# Editing an antibody Fv against archaeal Rpo5

The target is Rpo5, a subunit of the archaeal DNA-directed RNA polymerase, and the binder is an antibody Fv.

Target sequence: MTDQKPKIQIKPSEHVLVPKHEIVGEEERRTILERYGIRPDQLPYILSSDPAAKEIGAQPGDIVKVTRRSQTAGVSIYYRYVVEG

Starting design: VH: QVQLEQSGAEVKKPGSSVKVSCKASGPTSPFNQDSWVRQAPGQGLEWMGRINPYNGITNYAQKFQGRVTFTADKSTATSYMELRSLKSEDTAVYYCARNELIKNGLHIVVWGLGTTVTVSS VL: DIVMTQSPLSLPVIPGEPASISCRSSQSLYLDNFGNLLDWYLQKPGQSPQLLIYLASNRASGVPDRFSGSGSGTDFTLTISRVEAEDVGVYYCLQNYDPKGPTFGGGTKLEIK

Predicted complex (target, then binder):
């Protein structure tokens, strides 16, 4: 399901930026799982129906990297596991 | 904060094995791991490996690969380190230590008191 | 394996004076998304090690602000702005960069003159 209003990622201002979501490639996936010593389904979840996940075409079983930028906190990176829903 | 309680001191003969236990109490997370670190008398710290007690995934230091086994029992919140084919140079204090997730990294945060293992004939 | 080299091996200090301990790695410990994967530990006499600094510069919970960490890449420093008697012990750096596992430095013994 698409967001009821379009994601506003065309403005350069950090005040309007939505956190970037991108599907993690195979090599980065392996590295993350090895460093954390976990199975993929032990990461925090994101539903495949979540507008951010749908926008990037994420499928159940993918890992999504979430990048948040702010002038005060700098860059924050989070990983989420895509589950059906 | 988690607390780690280790089993008592052991005296072993060369060629035998030792199994040290580490019981955890307190907060838990699926990202927690138990590291094993040893320290020979008068020497520095040597990482032996770690286990995630929730899923059983292990990571052994190359030096110990094939000679050490980590296991965990979720029902008792206890992890174990078994070192086989003991030699005199394995005489050391063996620590269990909990890795915790901080800012995307796993860091060794909480340490047990250590278990002295003496290998002598 | 990543080799961690500490200096000095022994550091006698006068209480109230500053102290610095160096740690160098055989390769960069900087990892995109993680920062500098270098931690510092103190082992006081007769005790288990305790975490002082993580990710090169962050103080662990309960660590006094006289302890600070700095550096990046391959060159790192632990600084104690005013040494106290309770600070005696052996200081270890740890690389947490290698997915195959961390390695400790050889240690630096801090002692009171």
């Amino acid at each position: 399901m698409t967001d009821q209003k379009p994601k506003i990622q065309i403005k350069p201002s950090e005040h309007v930026l939505v956190p970037k979501h991108e599907i993690v490639g195979e090599e980065e996936r392996r590295t993350i799982l090895e460093r954390y010593g976990i199975r993929p389904d032990q990461l925090p979840y994101i539903l495949s129906s979540d507008p951010a996940a749908k926008e990037i075409g994420a499928q159940p079983g993918d890992i999504v990297k979430v990048t948040r930028r702010s002038q005060t906190a700098g860059v924050s990176i989070y990983y989420r596991y895509v589950v059906e829903g | 904060q988690v607390q780690l309680e280790q089993s008592g001191a052991e005296v072993k003969k060369p060629g035998s094995s030792v199994k040290v236990s580490c019981k955890a109490s307190g907060p838990t997370s699926p990202f927690n791991q138990d590291s094993w670190v040893r320290q020979a008398p008068g020497q520095g710290l040597e990482w032996m490996g770690r286990i995630n007690p929730y899923n059983g995934i292990t990571n052994y230091a190359q030096k110990f690969q094939g000679r050490v086994t980590f296991t965990a029992d979720k029902s008792t919140a206890t992890s174990y380190m078994e070192l086989r084919s003991l030699k005199s140079e394995d005489t050391a204090v063996y620590y269990c230590a909990r890795n915790e997730l901080i800012k995307n990294g796993l860091h060794i945060v909480v340490w047990g008191l250590g278990t002295t293992v003496t290998v002598s004939s | 394996d990543i080799v961690m080299t500490q200096s000095p091996l022994s550091l006698p200090v006068i209480p109230g004076e500053p102290a610095s301990i160096s740690c160098r790695s055989s390769q960069s410990l900087y990892l995109d998304n993680f920062g500098n994967l270098l931690d510092w530990y103190l082992q006081k006499p007769g005790q288990s090690p305790q975490l002082l600094i993580y990710l090169a510069s962050n103080r662990a919970s309960g660590v006094p602000d006289r302890f600070s960490g700095s550096g990046s890449g391959t060159d790192f420093t632990l600084t104690i702005s005013r040494v106290e008697a309770e600070d005696v012990g052996v200081y270890y750096c740890l690389q947490n960069y290698d997915p195959k596992g961390p390695t400790f430095g050889g240690g630096t013994k801090l002692e009171i003159k």

Every structure here is computed, and each edit is judged by how a prediction rates the interface, not by experiment. Binder residues carry the prefix H: (heavy chain) or L: (light chain), and residues without a prefix belong to the target. Numbering runs sequentially along each chain rather than following an antibody scheme.

The starting design sits over the end of a target helix, at Glu34, Arg35 and Tyr36, and the loop that follows. H:Phe31 lies against Tyr36, Ile38 and Leu43, while H:Leu101 and H:Leu106 also touch Tyr36. H:Gln33 hydrogen-bonds to the backbone of that tyrosine, and H:Asn104 bonds to the same residue through its own backbone. Along the loop, H:Asn52 and H:Asn55 bond to the Gly37 backbone, H:Asn55 also reaches Gln42, and H:Ile57 covers Gly37 and Ile38.

The light chain gathers around Arg35, with L:Leu31 and L:Phe34 resting against it and the L:Tyr97 backbone hydrogen-bonding to it. Nearby, L:Pro99 meets Glu34 and L:Asn33 meets Ile77. Each step below edits the incumbent, the best design up to that point.

Step 1. H:Asn104Asp, in CDR-H3, is computed to be unfavorable. The asparagine bonds to Tyr36 through its backbone, which aspartate could do in principle, but the variant gives no reliable pose to inspect. A negative charge may be poorly tolerated beside this largely nonpolar patch. The starting design remains the incumbent.

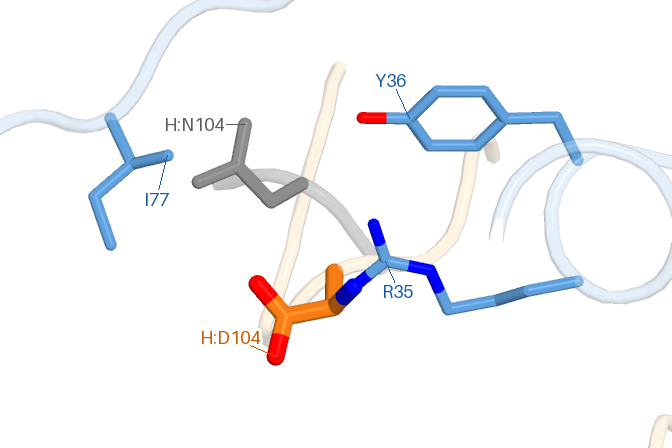
H:Asn104Asp, with the old side chain in gray, the new one in orange, and target residues Arg35, Tyr36 and Ile77 in blue. Each close-up shows one of several predicted models, with close polar atoms joined by dashes; the description keeps to bonds found in a majority of the models.

Step 2. H:Phe31Trp, in CDR-H1, is predicted to improve binding. The larger ring keeps Ile38 and Leu43 and trades Tyr36 for Ile32 and Tyr79. Elsewhere, H:Arg50 gains a hydrogen bond to the Arg35 backbone, H:Asn55 meets Arg39, and H:Asn104 switches its bonding from Tyr36 to Tyr79, while H:Ile57 leaves Ile38 and H:Leu101 leaves Tyr36. The indole plausibly covers more of the hydrophobic patch, though the wider rearrangement may contribute too. This variant becomes the incumbent.

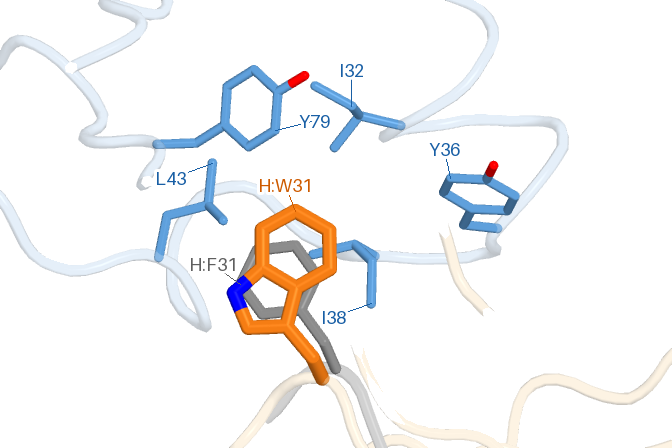
H:Phe31Trp, with the old binder laid onto the new pose, among Ile32, Tyr36, Ile38, Leu43 and Tyr79.

Step 3. H:Gln33His, in CDR-H1, comes out behind in the prediction. Histidine preserves the hydrogen bond to the Tyr36 backbone and adds packing against that residue, but H:Asn104 loses its bond to Tyr79. The stiffer ring may fit awkwardly in the arrangement adopted with H:Trp31. The edit is dropped.

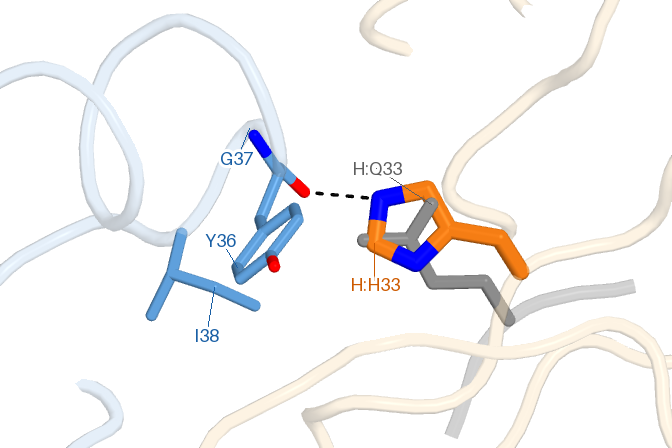
H:Gln33His beside Tyr36, Gly37 and Ile38.

Step 4. H:Trp31Phe, H:Gln33His, H:Gly105Asp and L:Pro102Lys together come out ahead in the prediction. The restored H:Phe31 lies against Tyr36, Ile38, Leu43 and Pro44, and H:His33 rests on Gly37 in place of glutamine's bond to the Tyr36 backbone. In CDR-H3, a glycine that only grazes Tyr36 becomes an aspartate with a salt bridge to Arg35. In CDR-L3, a proline without lasting target contact becomes a lysine close to that same arginine, where like charges would ordinarily repel. H:Arg50 gains a bond to the Glu34 backbone, and H:Leu101 and H:Asn104 return to Tyr36. The contacts of H:Asn55 with Arg39, H:Ile57 with Gly37 and H:Asn104 with Tyr79 disappear. No single edit can take the credit, but a histidine that is unfavorable alone can evidently belong to a favorable combination. All four edits pass into the new incumbent.

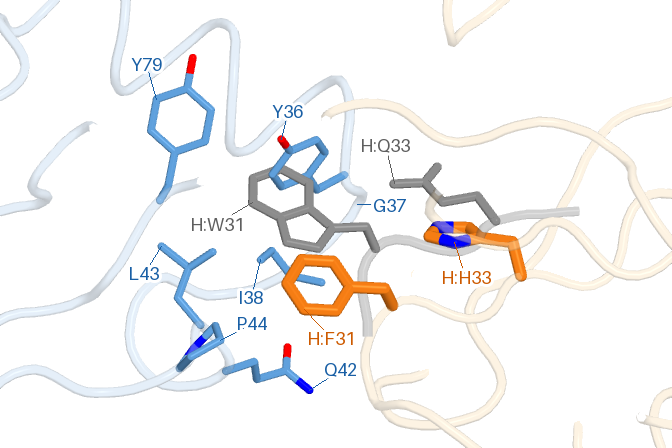
H:Trp31Phe and H:Gln33His with target residues including Tyr36, Gly37, Ile38, Leu43 and Pro44.

Step 5. L:Tyr97Asp, in CDR-L3, leaves the prediction essentially unchanged. Both residues hydrogen-bond to Arg35 through their backbone, which probably explains why such different side chains fare alike. An acid placed near an arginine does not necessarily form a salt bridge, and none appears here. The incumbent stays.

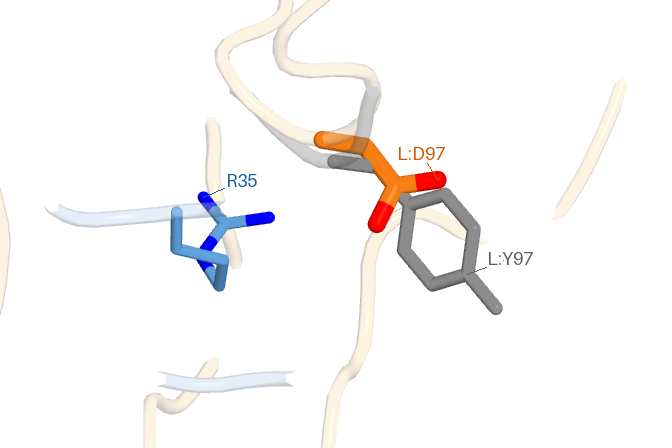
L:Tyr97Asp next to Arg35.

Step 6. L:Phe34Leu, in CDR-L1, is predicted to impair binding severely. Leucine still touches Arg35, but the neighboring L:Asn33 loses the hydrogen bonds it makes to Glu28 and Lys65 in the incumbent. New contacts from H:Ile57 to Gly37, H:Asn104 to the Ile77 backbone and L:Lys100 to Glu34 do not compensate. A flat aromatic face can lie against arginine and attract its positive charge, so a likely reading is that hydrophobicity alone is insufficient here. The phenylalanine is retained.

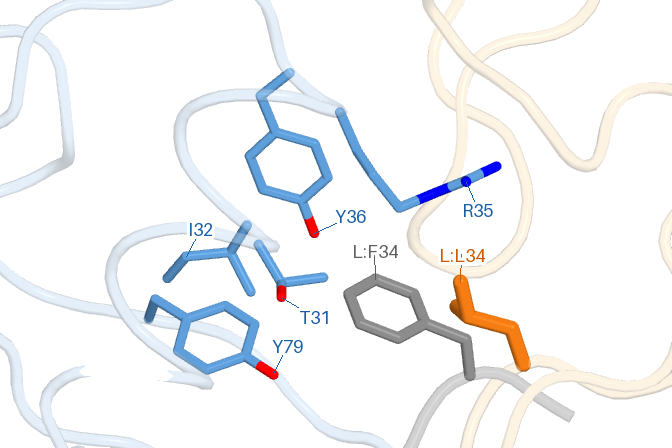
L:Phe34Leu with Thr31, Ile32, Arg35, Tyr36 and Tyr79.

Step 7. H:Asn55Ile, in CDR-H2, is computed to be roughly neutral. Hydrogen bonds to Gln42 and the Gly37 backbone give way to packing against Ile38, Arg39 and Gln42, and H:His33 picks up a bond to the Gly37 backbone. The new packing and the substitute bond appear to balance the loss. The edit is not carried forward.

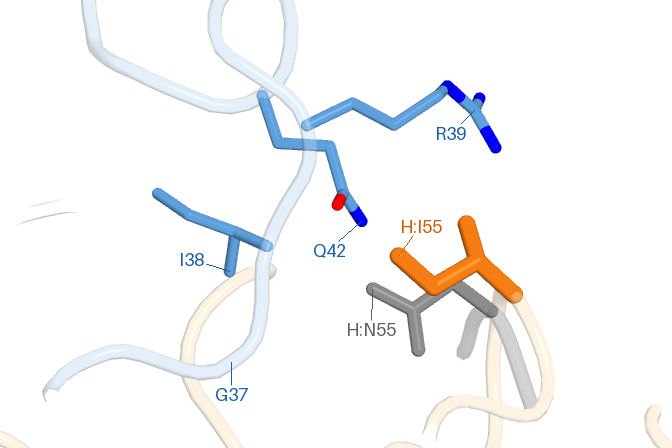
H:Asn55Ile alongside Gly37, Ile38, Arg39 and Gln42.

Step 8. L:Asn33Ile, in CDR-L1, comes out about level with the incumbent. Asparagine bonds to Glu28 and Lys65 and rests on Ile77, whereas isoleucine only brushes Glu28, Ile77 and Tyr79. Those hydrogen bonds seem to add little, perhaps because water serves the charged groups equally well. Their loss is therefore unlikely to explain step 6 by itself. The asparagine stays.

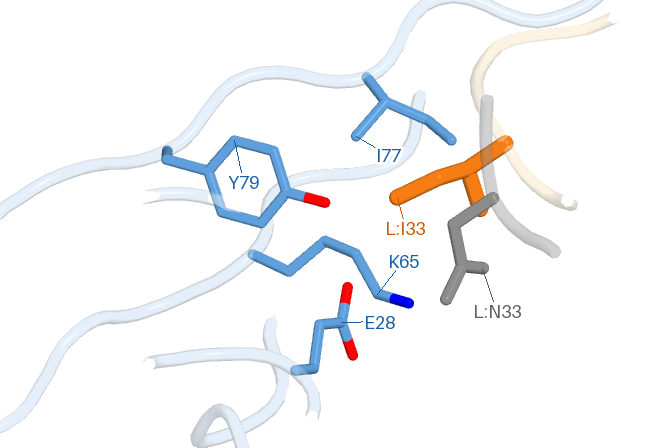
L:Asn33Ile near Glu28, Lys65, Ile77 and Tyr79.

Step 9. H:Asp105Gly, a reversion in CDR-H3, makes no appreciable difference to the prediction. The salt bridge to Arg35 vanishes, and glycine makes no sustained contact in its place. H:Leu101 also leaves Tyr36, while H:Ile57 gains Gly37 and L:Lys100 gains Glu34. Undoing this one edit suggests that the salt bridge, attractive as it looks, is not essential to the gain in step 4. The incumbent keeps its aspartate.

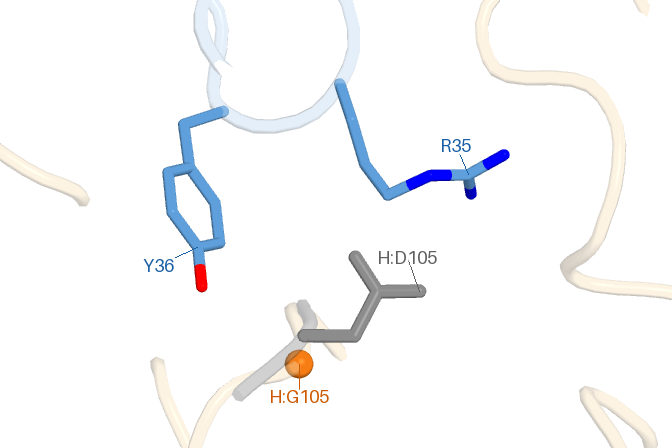
H:Asp105Gly beside Arg35 and Tyr36.

Step 10. H:Asp105Tyr is computed to be strongly unfavorable. The acid that pairs with Arg35 is gone, and the complex is too uncertain for new contacts to be described. Since glycine is tolerated here, the bulk of tyrosine is a likelier cause than the missing charge. The edit is discarded.

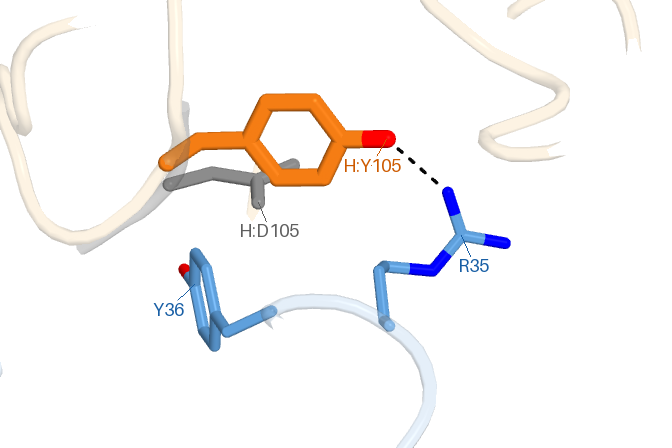
H:Asp105Tyr with Arg35 and Tyr36.

Step 11. L:Phe34His falls behind in the prediction. Where phenylalanine lies against Arg35, histidine hardly reaches it. As with leucine, L:Asn33 loses its bonds to Glu28 and Lys65, H:Ile57 gains Gly37, and H:Asn104 bonds to the Ile77 backbone. Histidine is flat but smaller and more polar than phenylalanine, and its milder penalty compared with leucine fits a preference for a broad, nonpolar aromatic ring. The incumbent is unchanged.

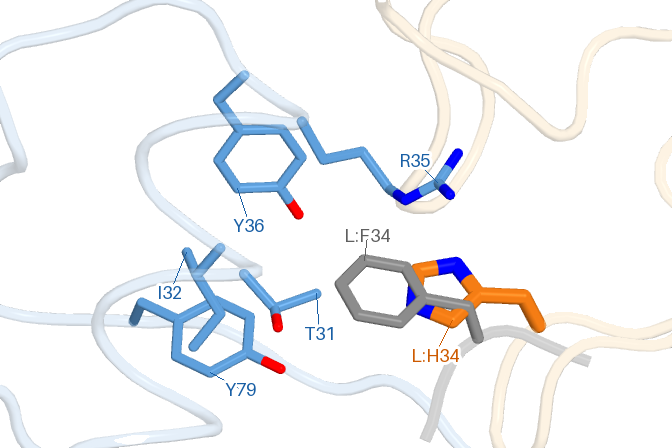
L:Phe34His among Thr31, Ile32, Arg35, Tyr36 and Tyr79.

Step 12. The combination of H:Tyr54Asp, H:Lys103Leu, H:Asp105Tyr and L:Leu37Phe comes out far behind in the prediction. In CDR-H2, H:Asp54 turns a glancing contact with Gln42 into a hydrogen bond. In CDR-H3, H:Leu103 gives up lysine's faint touch on Ala73 and Ile77, and H:Tyr105 replaces the salt bridge to Arg35 with packing. L:Phe37, in CDR-L1, skims Arg35 much as leucine does. H:Pro30 gains Gln42 and H:Asn104 bonds to the Ile77 backbone, but L:Asn33 loses its bonds to Glu28 and Lys65, and the L:Asn96 backbone releases Arg35. Step 10 makes H:Tyr105 the leading suspect, although the other edits cannot be judged separately. None is kept.

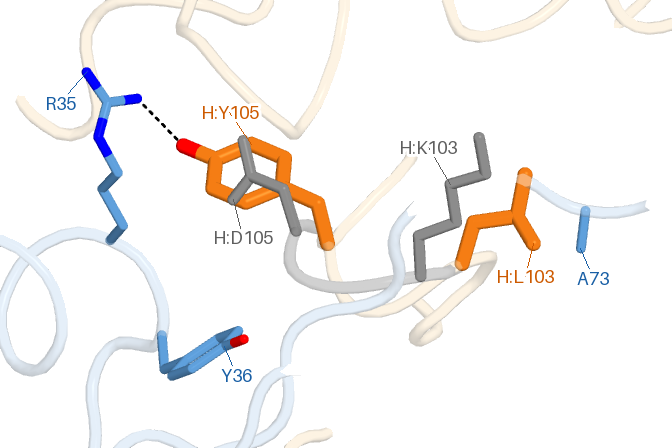
H:Asp105Tyr and H:Lys103Leu with Arg35, Tyr36 and Ala73.

Step 13. Made together, H:Tyr54Trp, H:Leu106Arg, L:Leu31Tyr and L:Phe34Leu are predicted to impair binding greatly. In the incumbent, H:Tyr54 grazes Gln42, H:Leu106 lies against Tyr36, and both light-chain residues rest on Arg35. The variant has no dependable pose for comparison. L:Phe34Leu is very costly alone and could suffice to explain the result. Putting arginine in place of a nonpolar partner of Tyr36 may add to the cost, but that is not isolated. The whole set is dropped.

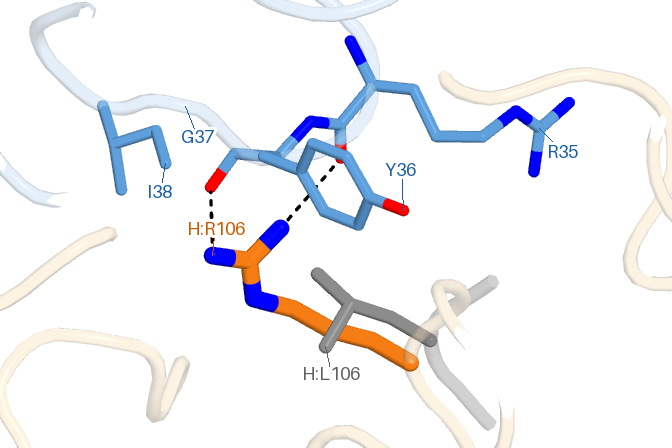
H:Leu106Arg with Arg35, Tyr36, Gly37 and Ile38.

Step 14. L:Tyr97Ser is computed to be about neutral. The backbone hydrogen bond to Arg35 survives, although L:Pro99 slips off that arginine. With tyrosine, aspartate and serine all faring alike, this position appears to contribute mainly through its backbone. The incumbent retains tyrosine.

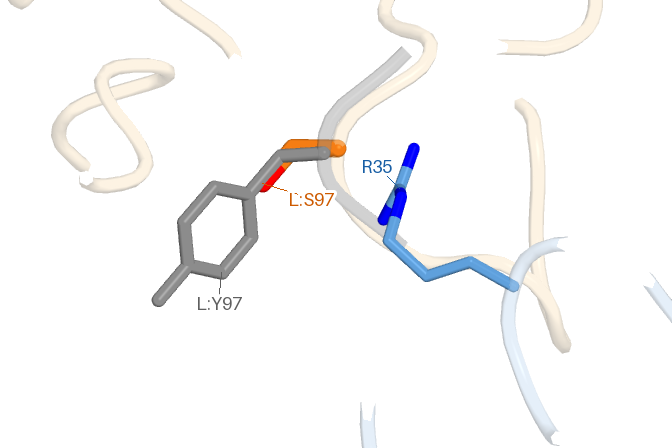
L:Tyr97Ser beside Arg35.

Step 15. With L:Asn96His, in CDR-L3, the prediction scarcely moves. Here too, a backbone hydrogen bond to Arg35 persists through the change of side chain. L:Lys100 gains contact with Glu34, and L:Lys102 no longer sits close to Arg35, yet easing that apparent repulsion brings no net benefit. The edit is not adopted.

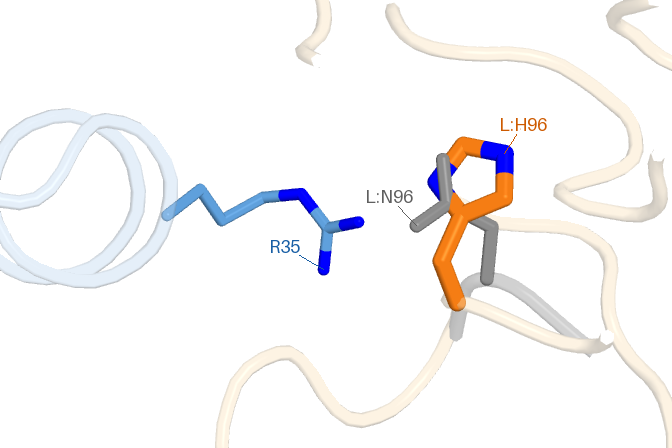
L:Asn96His next to Arg35.

Step 16. H:Tyr54Ser, in CDR-H2, is computed to be favorable. Tyrosine only skims Gln42, whereas serine hydrogen-bonds to it, probably because the shorter side chain places its hydroxyl at a suitable distance. Aspartate also bonds to Gln42 in step 12, where the accompanying edits may mask any benefit. The serine variant becomes the incumbent.

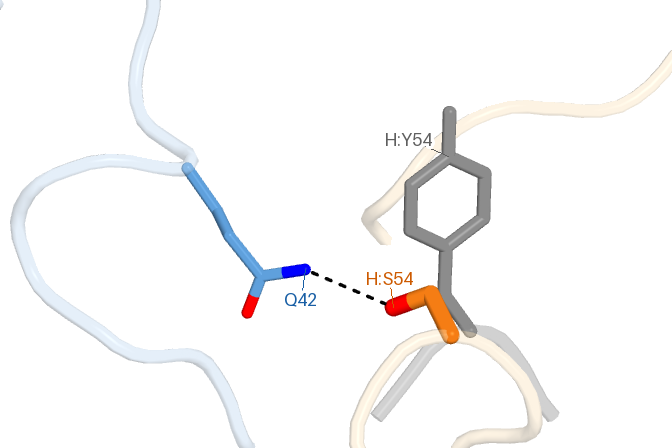
H:Tyr54Ser beside Gln42.

The best design overall is the incumbent after step 16. It carries H:Gln33His, H:Tyr54Ser, H:Gly105Asp and L:Pro102Lys, with H:Phe31 back as it begins. It comes out far ahead of the starting design in the prediction, and its interface is modelled with confidence.

Final design: VH: QVQLEQSGAEVKKPGSSVKVSCKASGPTSPFNHDSWVRQAPGQGLEWMGRINPSNGITNYAQKFQGRVTFTADKSTATSYMELRSLKSEDTAVYYCARNELIKNDLHIVVWGLGTTVTVSS VL: DIVMTQSPLSLPVIPGEPASISCRSSQSLYLDNFGNLLDWYLQKPGQSPQLLIYLASNRASGVPDRFSGSGSGTDFTLTISRVEAEDVGVYYCLQNYDPKGKTFGGGTKLEIK

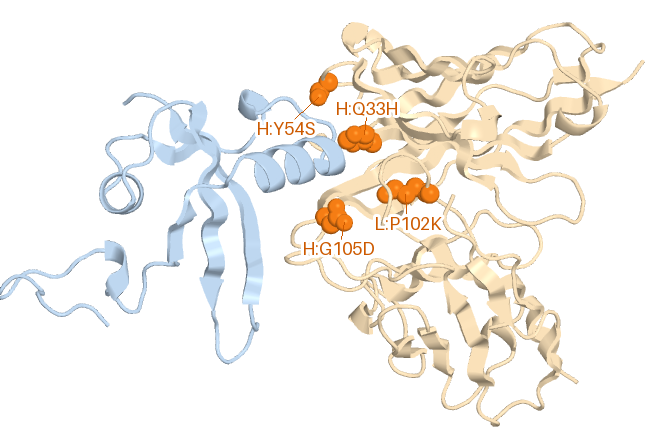
The whole final complex, with the target in pale blue, the binder in pale orange, and side chains that differ from the start as orange spheres.

The predictions favor a binder that encloses Arg35 and Tyr36 and follows the adjoining loop toward Gln42. The clearest side-chain preference is for the aromatic ring of L:Phe34, which lies against both Arg35 and Tyr36 in the final model. The hydrophobic patch around Ile38 and Leu43 also takes an aromatic residue: H:Trp31 is preferred in the starting background, while H:Phe31 serves in the best combination. H:Leu101 and H:Leu106 supply nonpolar contact with Tyr36, though neither is tested alone.

Along the loop, the predictions favor a small hydrogen-bonding partner for Gln42, as H:Ser54 provides, and accept either asparagine or isoleucine at H:55. L:96 and L:97 hold Arg35 through their backbones and tolerate the side chains tried. H:105 does about equally well with aspartate or glycine, so modest size seems to matter more there than charge. The changes to avoid, on these predictions, are leucine or histidine at L:34, a bulky tyrosine at H:105 and, at least in the starting background, aspartate at H:104.